The target is the bacterial tRNA threonylcarbamoyladenosine biosynthesis protein TsaE.

Target sequence: MTAFDLDLPDLDATMRLGAALARRMHVGDVIALHGDLGAGKTELARAIIRAAMGDGELIVPSPTFTLVETYDTPAGAIWHFDLYRIDTPDQVWELGLEEALADGVTLIEWPQRLGGLLPARRLDLTLSIAAADALRGSLSGDATWVRRLEALAAELTHG

Starting minibinder sequence: PSLEEVEYTFADMLDRAIPEFRGNLYALNTFRKALFAALRAFKAGKTEREVYRTLYDNLQGLDKEIQERIRRIVEEVLQ

In silico complex, binder last:
């Protein structure tokens, strides 16, 4: 499993990460977004969605209370889940997770709420607060992400 | 307002609180829990006044200054 860390010193850095991910996502991909409340998960999800839609001004509401939001992008559907408040893991099927996995890209905030339902084939992205207005990211993926993580590291750590 | 409208309104409130209270997990988690309590009151058919009373009642464990800052965020979103 390949992994790397990067600094996200400002919103522009988060936007560059989101755009780089959006260019490398494929239907069937799962991106699990880990981190405490306020660690930048929704901000990164917005960056990914806006880049995939080609619209930097797109309104991307947080799914904290709606639990799921969907977006039809030129490259396929994106499903953005926030699972903090699900009562049981099986509720995700009613929210459309099966369709998301089959026909779209799945972005999941609070992925630990899925327990054993969290797909093994995924990218894990952990965000943390590094300083007042700066974040830090750690990316780790399964075998299907090895080449993409190498490309992401080359793009994002050389400016 | 519809359920979806309330849900988006509460999401906006939490989003605005995040940069103001970044690193203060106790305040952010308390506010998130208060918003869920308010959402449950809304789903139970409570009046708008009762819904926001529930929200503010659930903030009582926070420092008074933090409670006032959250109230300003709520009022700003609702105006």
């Amino acid at each position: 499993m390949t992994a790397f860390d990067l600094d996200l010193p400002d919103l522009d850095a988060t936007m560059r990460l989101g755009a780089a991910l959006a260019r490398r996502m494929h239907v069937g991909d799962v991106i699990a977004l880990h981190g405490d409340l306020g660690a930048g998960k929704t901000e990164l999800a917005r960056a990914i969605i806006r880049a995939a839609m080609g619209d930097g001004e797109l309104i991307v509401p947080s799914p904290t209370f709606t639990l799921v939001e969907t977006y039809d992008t030129p490259a396929g559907a994106i499903w953005h889940f926030d699972l903090y408040r699900i009562d049981t893991p099986d509720q995700v099927w009613e929210l459309g997770l099966e369709e998301a996995l089959a026909d779209g890209v799945t972005l999941i905030e609070w992925p630990q709420r899925l327990g054993g339902l969290l797909p093994a084939r995924r990218l894990d992205l952990t965000l943390s607060i590094a300083a007042a207005d700066a974040l830090r990211g750690s990316l780790s993926g399964d075998a299907t992400w090895v080449r993409r993580l190498e490309a992401l590291a080359a793009e994002l750590t050389h400016g | 307002p519809s359920l979806e409208e309330v849900e988006y309104t509460f999401a906006d409130m939490l989003d605005r609180a995040i940069p103001e209270f970044r690193g203060n997990l106790y305040a952010l988690n308390t506010f998130r829990k208060a918003l869920f309590a308010a959402l449950r009151a809304f789903k139970a058919g409570k009046t708008e006044r009762e819904v926001y009373r529930t929200l503010y009642d659930n903030l009582q464990g926070l420092d008074k200054e933090i409670q006032e800052r959250i109230r300003r965020i709520v009022e700003e979103v609702l105006q």

All structures and binding effects described here are predicted by computation, and none is measured in a laboratory.

## Variant 1: Leu14Val

Leu14Val, in the binder's first helix, scores far below the starting design, which remains the running best. Leu14 only grazes the target's Leu37 and Thr64, yet with valine the binder can no longer be placed on the target with confidence. Such light contacts do not explain so large a loss. Valine is shorter, branches next to the backbone and suits a helix less well, so it may disturb the binder's own packing.

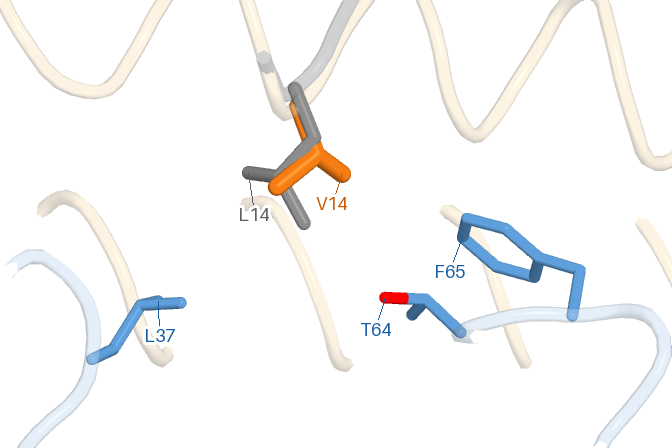
Leu14Val, with the old side chain in gray, the new one in orange, and target residues Leu37, Thr64 and Phe65 in blue. Only one of the repeated predictions is pictured each time, with dashes for its possible hydrogen bonds; the text goes by what most predictions agree on, which may be fewer bonds.

## Variant 2: Asp15Trp

One position along, Asp15Trp brings a large predicted loss. The aspartate forms a salt bridge, a pairing of opposite charges, with the target's Arg46, whereas the tryptophan variant yields no reliable model of the complex. The swap removes a charge and adds a bulky ring, and either could be responsible. Asp15 stays.

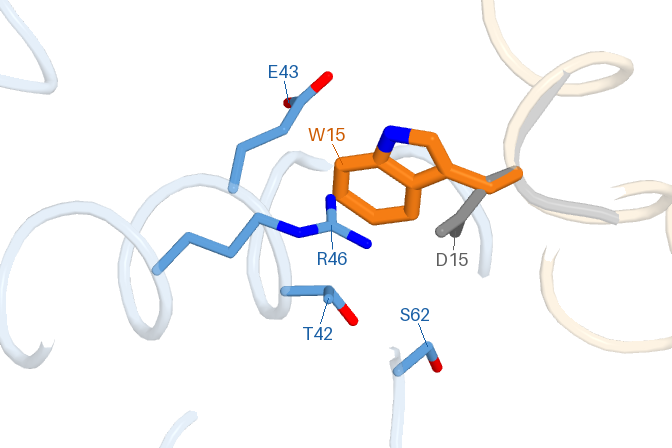
Asp15Trp laid onto the earlier design's pose, with target residues Thr42, Glu43, Arg46 and Ser62.

## Variant 3: Ala11Leu

Ala11Leu, also in the first helix, is expected to hurt badly and is set aside. Alanine's methyl group rests against the target's Phe65, and with leucine there the binder has no dependable placement. The likely reason is lack of room: where a helix lies close to its partner, a larger hydrophobic side chain can force the surfaces apart.

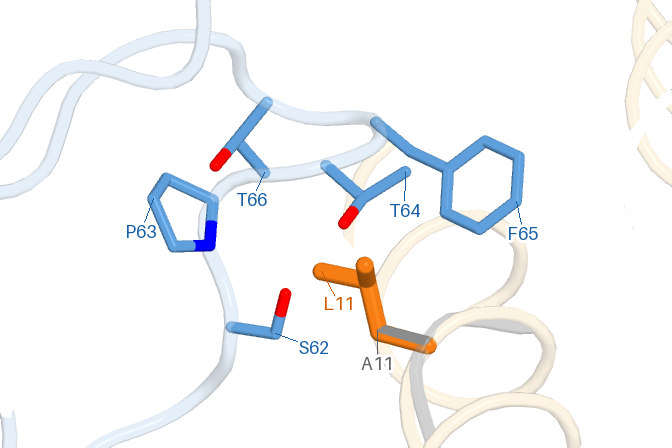
Ala11Leu superimposed on the earlier design's pose, beside target residues Ser62 through Thr66.

## Variant 4: Glu7Gln

Glu7Gln scores above the starting design and becomes the running best. From the first helix, both side chains lie against the target's Phe65 and Thr66, but glutamine adds a hydrogen bond to the backbone of that phenylalanine. Its amide can donate a hydrogen bond, which a charged glutamate cannot. Gaining that bond with almost no change in size plausibly accounts for the improvement.

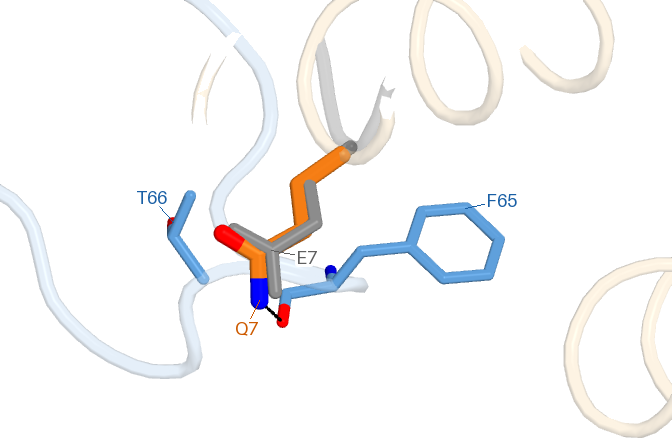
Glu7Gln next to the target's Phe65 and Thr66.

## Variant 5: Tyr8Asn

Tyr8Asn falls far below the running best, so the tyrosine is kept. This first-helix residue touches the target's Pro61, Thr66 and Glu69 and hydrogen-bonds to the last of these. Asparagine retains only the Pro61 contact, and the binder's Glu4 now sits near the target's Glu69, where the negative charges may repel. Asparagine appears too short to replace either the ring's surface or the hydroxyl's reach.

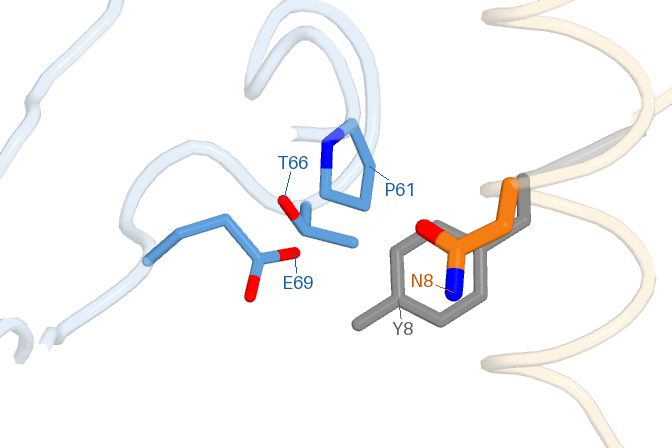
Tyr8Asn with target residues Pro61, Thr66 and Glu69.

## Variant 6: Arg40Asp

In the second helix, Arg40Asp gives a predicted gain and joins Gln7 in the running best. Arg40 places a positive charge near the target's Arg85, while aspartate forms a salt bridge with it. Turning a repulsion into an attraction is the simplest explanation. The binder's Leu14 also comes into contact with the target's Phe65, which may contribute.

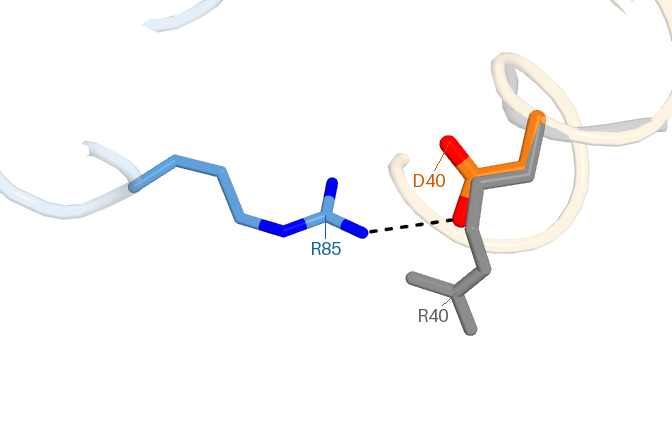
Arg40Asp beside the target's Arg85.

## Variant 7: Asn29Tyr

Asn29Tyr, earlier in the second helix, is expected to hurt and is not carried forward. Asparagine makes only glancing contact with the target's Leu37. Tyrosine settles against that leucine and hydrogen-bonds to the target's Asp36. These contacts look favorable and leave the loss unexplained, a reminder that added contacts do not guarantee a better design.

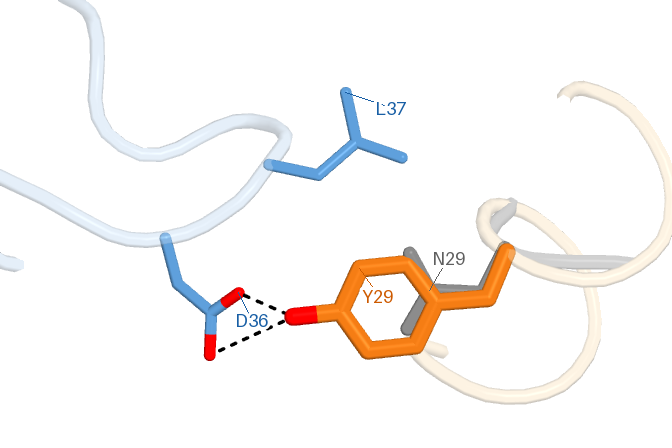
Asn29Tyr with the target's Asp36 and Leu37.

## Variant 8: Gln7Arg

With Gln7Arg the design suffers a large predicted loss, and Gln7 stays. Arginine keeps the contacts with the target's Phe65 and Thr66, including the backbone hydrogen bond. The difference lies elsewhere, as the binder's Ala11 and Leu39 both lose touch with Phe65. The longer, charged side chain seems to make its bond at the expense of the fit around the target's ring.

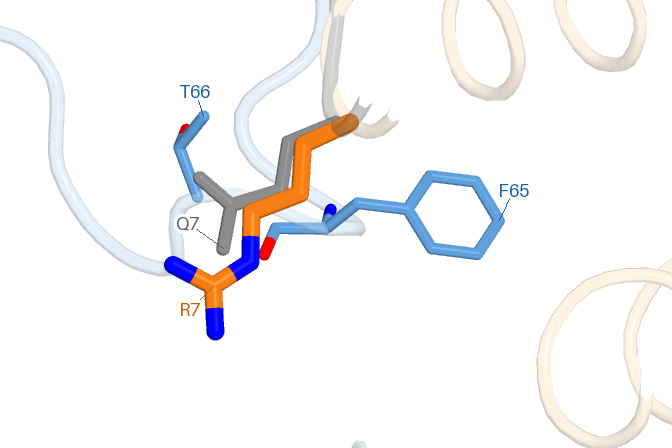
Gln7Arg alongside target residues Phe65 and Thr66.

## Variant 9: Asp15Glu

Asp15Glu scores about level with the running best, which keeps its aspartate. Glutamate preserves the salt bridge to the target's Arg46 and reaches its Ser62, but also approaches its negatively charged Glu43. The extra contact and the repulsion may cancel. Together with the tryptophan result, this suggests that an acidic side chain suits the position, with some freedom in length.

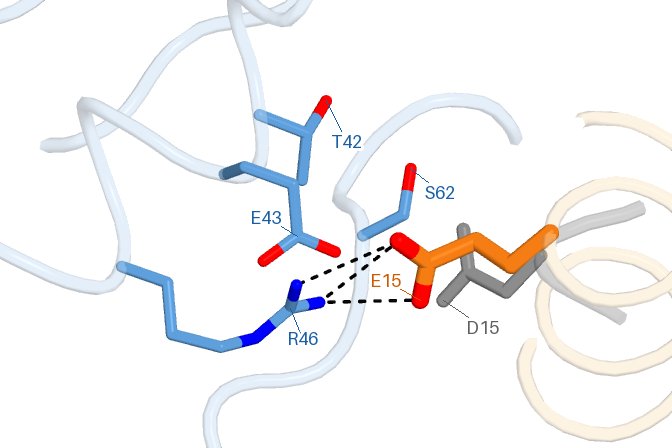
Asp15Glu among target residues Thr42, Glu43, Arg46 and Ser62.

## Variant 10: Leu14Val

Leu14Val, now made in a design carrying Gln7 and Asp40, again produces a large predicted loss and is dropped. This time the complex can be modelled. Valine touches the target's Phe65, as leucine does in the running best, but the binder's Ala11 loses its contact with that ring. Leucine may therefore matter mainly by holding the first helix in position.

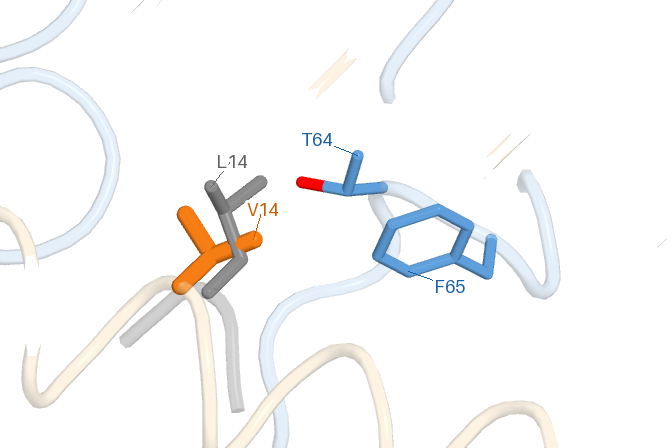
Leu14Val near the target's Thr64 and Phe65.

## Variant 11: Leu25Tyr

Near the beginning of the second helix, Leu25Tyr scores below the running best, so leucine remains. Leucine lies against the target's Asp36, whereas tyrosine contacts the neighboring Leu37 instead. The large, rigid ring may fit this target loop less comfortably, though the shift in contacts alone does not establish why.

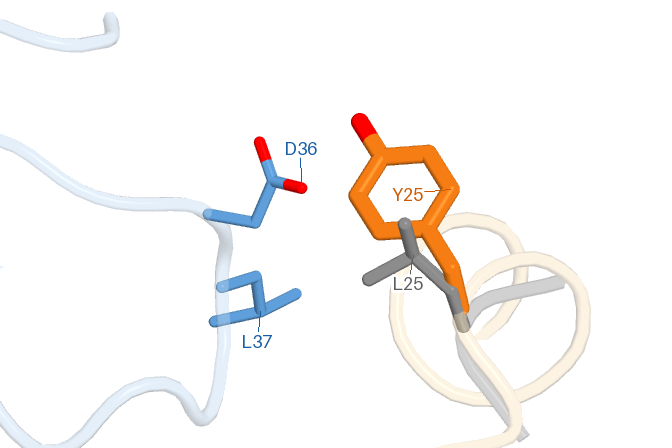
Leu25Tyr with target residues Asp36 and Leu37.

## Variant 12: Phe36Val

Phe36Val is expected to hurt severely and is not kept. From the second helix, phenylalanine spans the target's Thr64, Phe65, Tyr84 and Arg85, while valine reaches only Arg85. The binder's Leu14 also loses the target's Phe65, and the binder's Lys43 ends up near the similarly charged Arg85. The broad ring apparently bridges separate target loops in a way that a small hydrophobic side chain cannot.

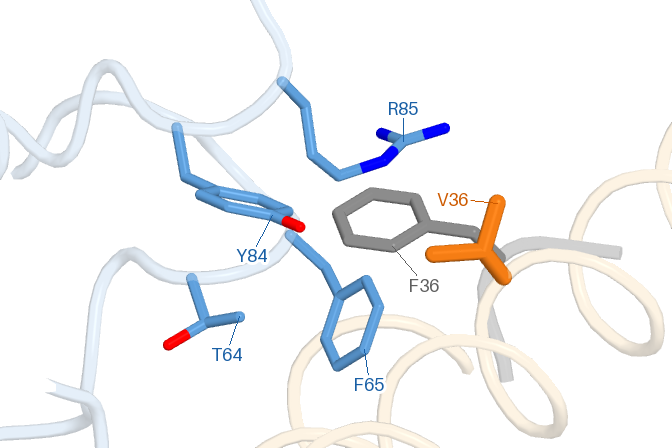
Phe36Val with the target's Thr64, Phe65, Tyr84 and Arg85.

## Variant 13: Arg49Glu

Arg49Glu, in the third helix, makes essentially no predicted difference, and the running best is unchanged. Neither side chain has a lasting contact with the target. Compare the charge reversal at binder position 40, which faces a charged partner; here there seems to be nothing for the new charge to pair with across the interface.

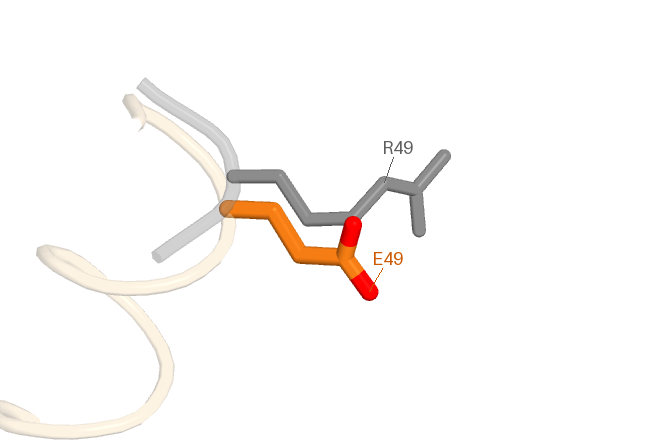
Arg49Glu, with no target residue close enough to be drawn.

## Variant 14: Lys33Asp

Lys33Asp is expected to help and enters the running best alongside Gln7 and Asp40. The second-helix lysine makes no consistent contact with the target, but aspartate forms a hydrogen bond with the target's Tyr84. A carboxylate is a good acceptor for a tyrosine hydroxyl, and a short side chain gives up little flexibility to make the bond. That interaction probably underlies the gain.

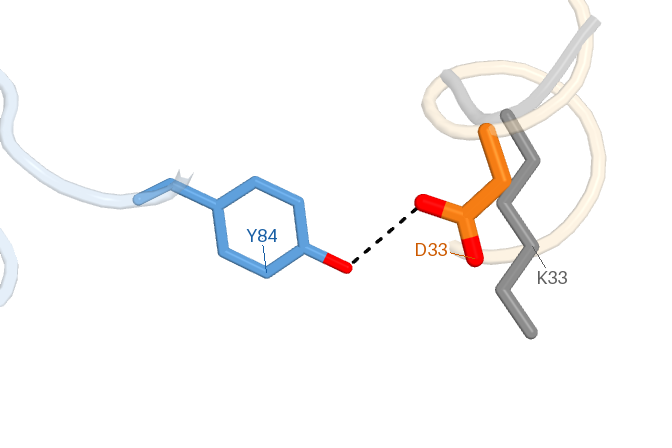
Lys33Asp beside the target's Tyr84.

## Variant 15: Leu25Gln

Leu25Gln comes out roughly even with the running best and is not adopted. Glutamine keeps leucine's contact with the target's Asp36 and adds a hydrogen bond to the backbone of the target's Leu37. A polar group must give up bonds to water to bond with a protein, so the net benefit here may be negligible.

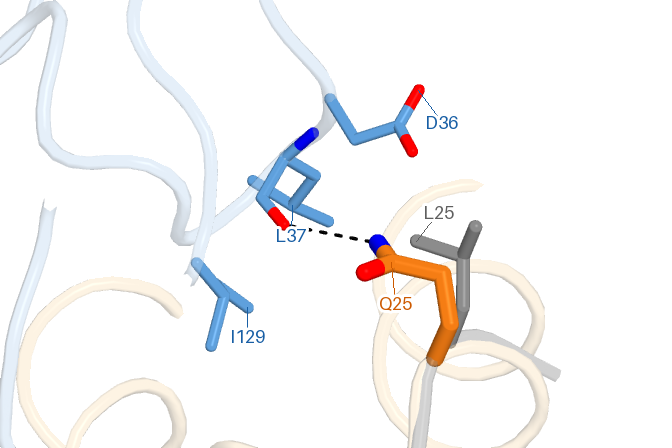
Leu25Gln with target residues Asp36, Leu37 and Ile129.

## Variant 16: Arg32Ile

Arg32Ile, in the second helix, results in a predicted loss, and arginine stays. Arg32 lies along the target's Leu37 and Tyr84 and hydrogen-bonds to the tyrosine. Isoleucine touches both, as well as the target's Thr64, but cannot make that bond. Elsewhere, the binder's Leu14 loses contact with the target's Leu37, while the binder's Arg22 gains a hydrogen bond to the target backbone at Gly38. The new interactions apparently fail to repay those lost.

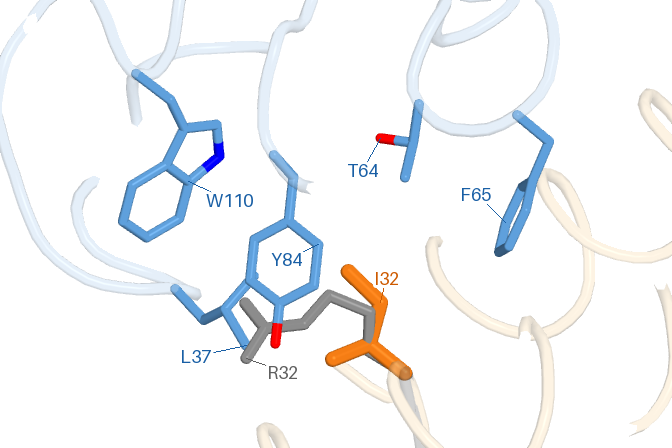
Arg32Ile among the target's Leu37, Thr64, Phe65, Tyr84 and Trp110.

## Variant 17: Leu25Glu

Leu25Glu scores about the same as the running best, which retains leucine. Snug contact with the target's Asp36 gives way to a close approach of negative charges, perhaps offset by a hydrogen bond gained between the binder's Arg22 and the target backbone at Gly38. Since glutamate also gives up the Asp36 packing, the earlier loss with tyrosine more likely reflects its bulk or shape.

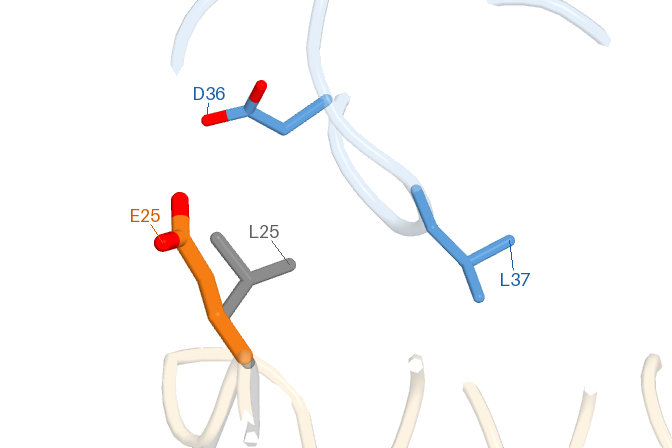
Leu25Glu next to target residues Asp36 and Leu37.

## The final design

The best design overall carries Glu7Gln + Lys33Asp + Arg40Asp. It scores far above the starting design, and its interface is predicted with confidence.

Final sequence: PSLEEVQYTFADMLDRAIPEFRGNLYALNTFRDALFAALDAFKAGKTEREVYRTLYDNLQGLDKEIQERIRRIVEEVLQ

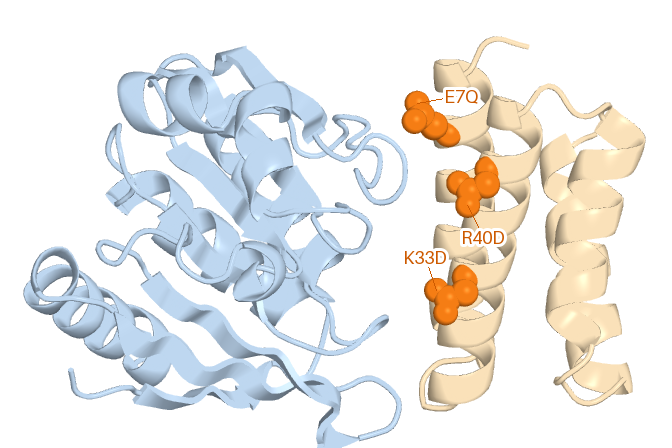
The whole final complex, with the target in pale blue, the binder in pale orange, and the side chains that differ from the start as orange spheres.

## What TsaE wants from a binder

The predictions favor a close, mostly hydrophobic fit around the target's Phe65, supplied by the binder's Gln7, Phe10, Ala11, Leu14, Leu35, Phe36 and Leu39. Among the side chains tried, they prefer a neutral hydrogen-bond donor at binder position 7, a small residue at 11 and leucine at 14. Large aromatics are favored at 8 and 36, with tyrosine reaching the target's Glu69 and phenylalanine bridging its loops.

Around this center, the predictions reward matched polar partners: acidic residues at binder positions 15 and 40 for the target's Arg46 and Arg85, and the binder's Arg32 and Asp33 for hydrogen bonds to the target's Tyr84. Binder position 25 accepts leucine, glutamine or glutamate. The binder's Phe10, Ile18, Arg22, Leu28, Leu35 and Leu39 all touch the target, but their preferences are untested.

The predictions argue against adding much bulk at binder positions 7, 11, 15, 25 or 29, shrinking the side chains at 8, 14 or 36, or setting a positive charge opposite the target's Arg85. A new hydrogen bond or salt bridge appears most likely to help when it leaves the surrounding fit intact.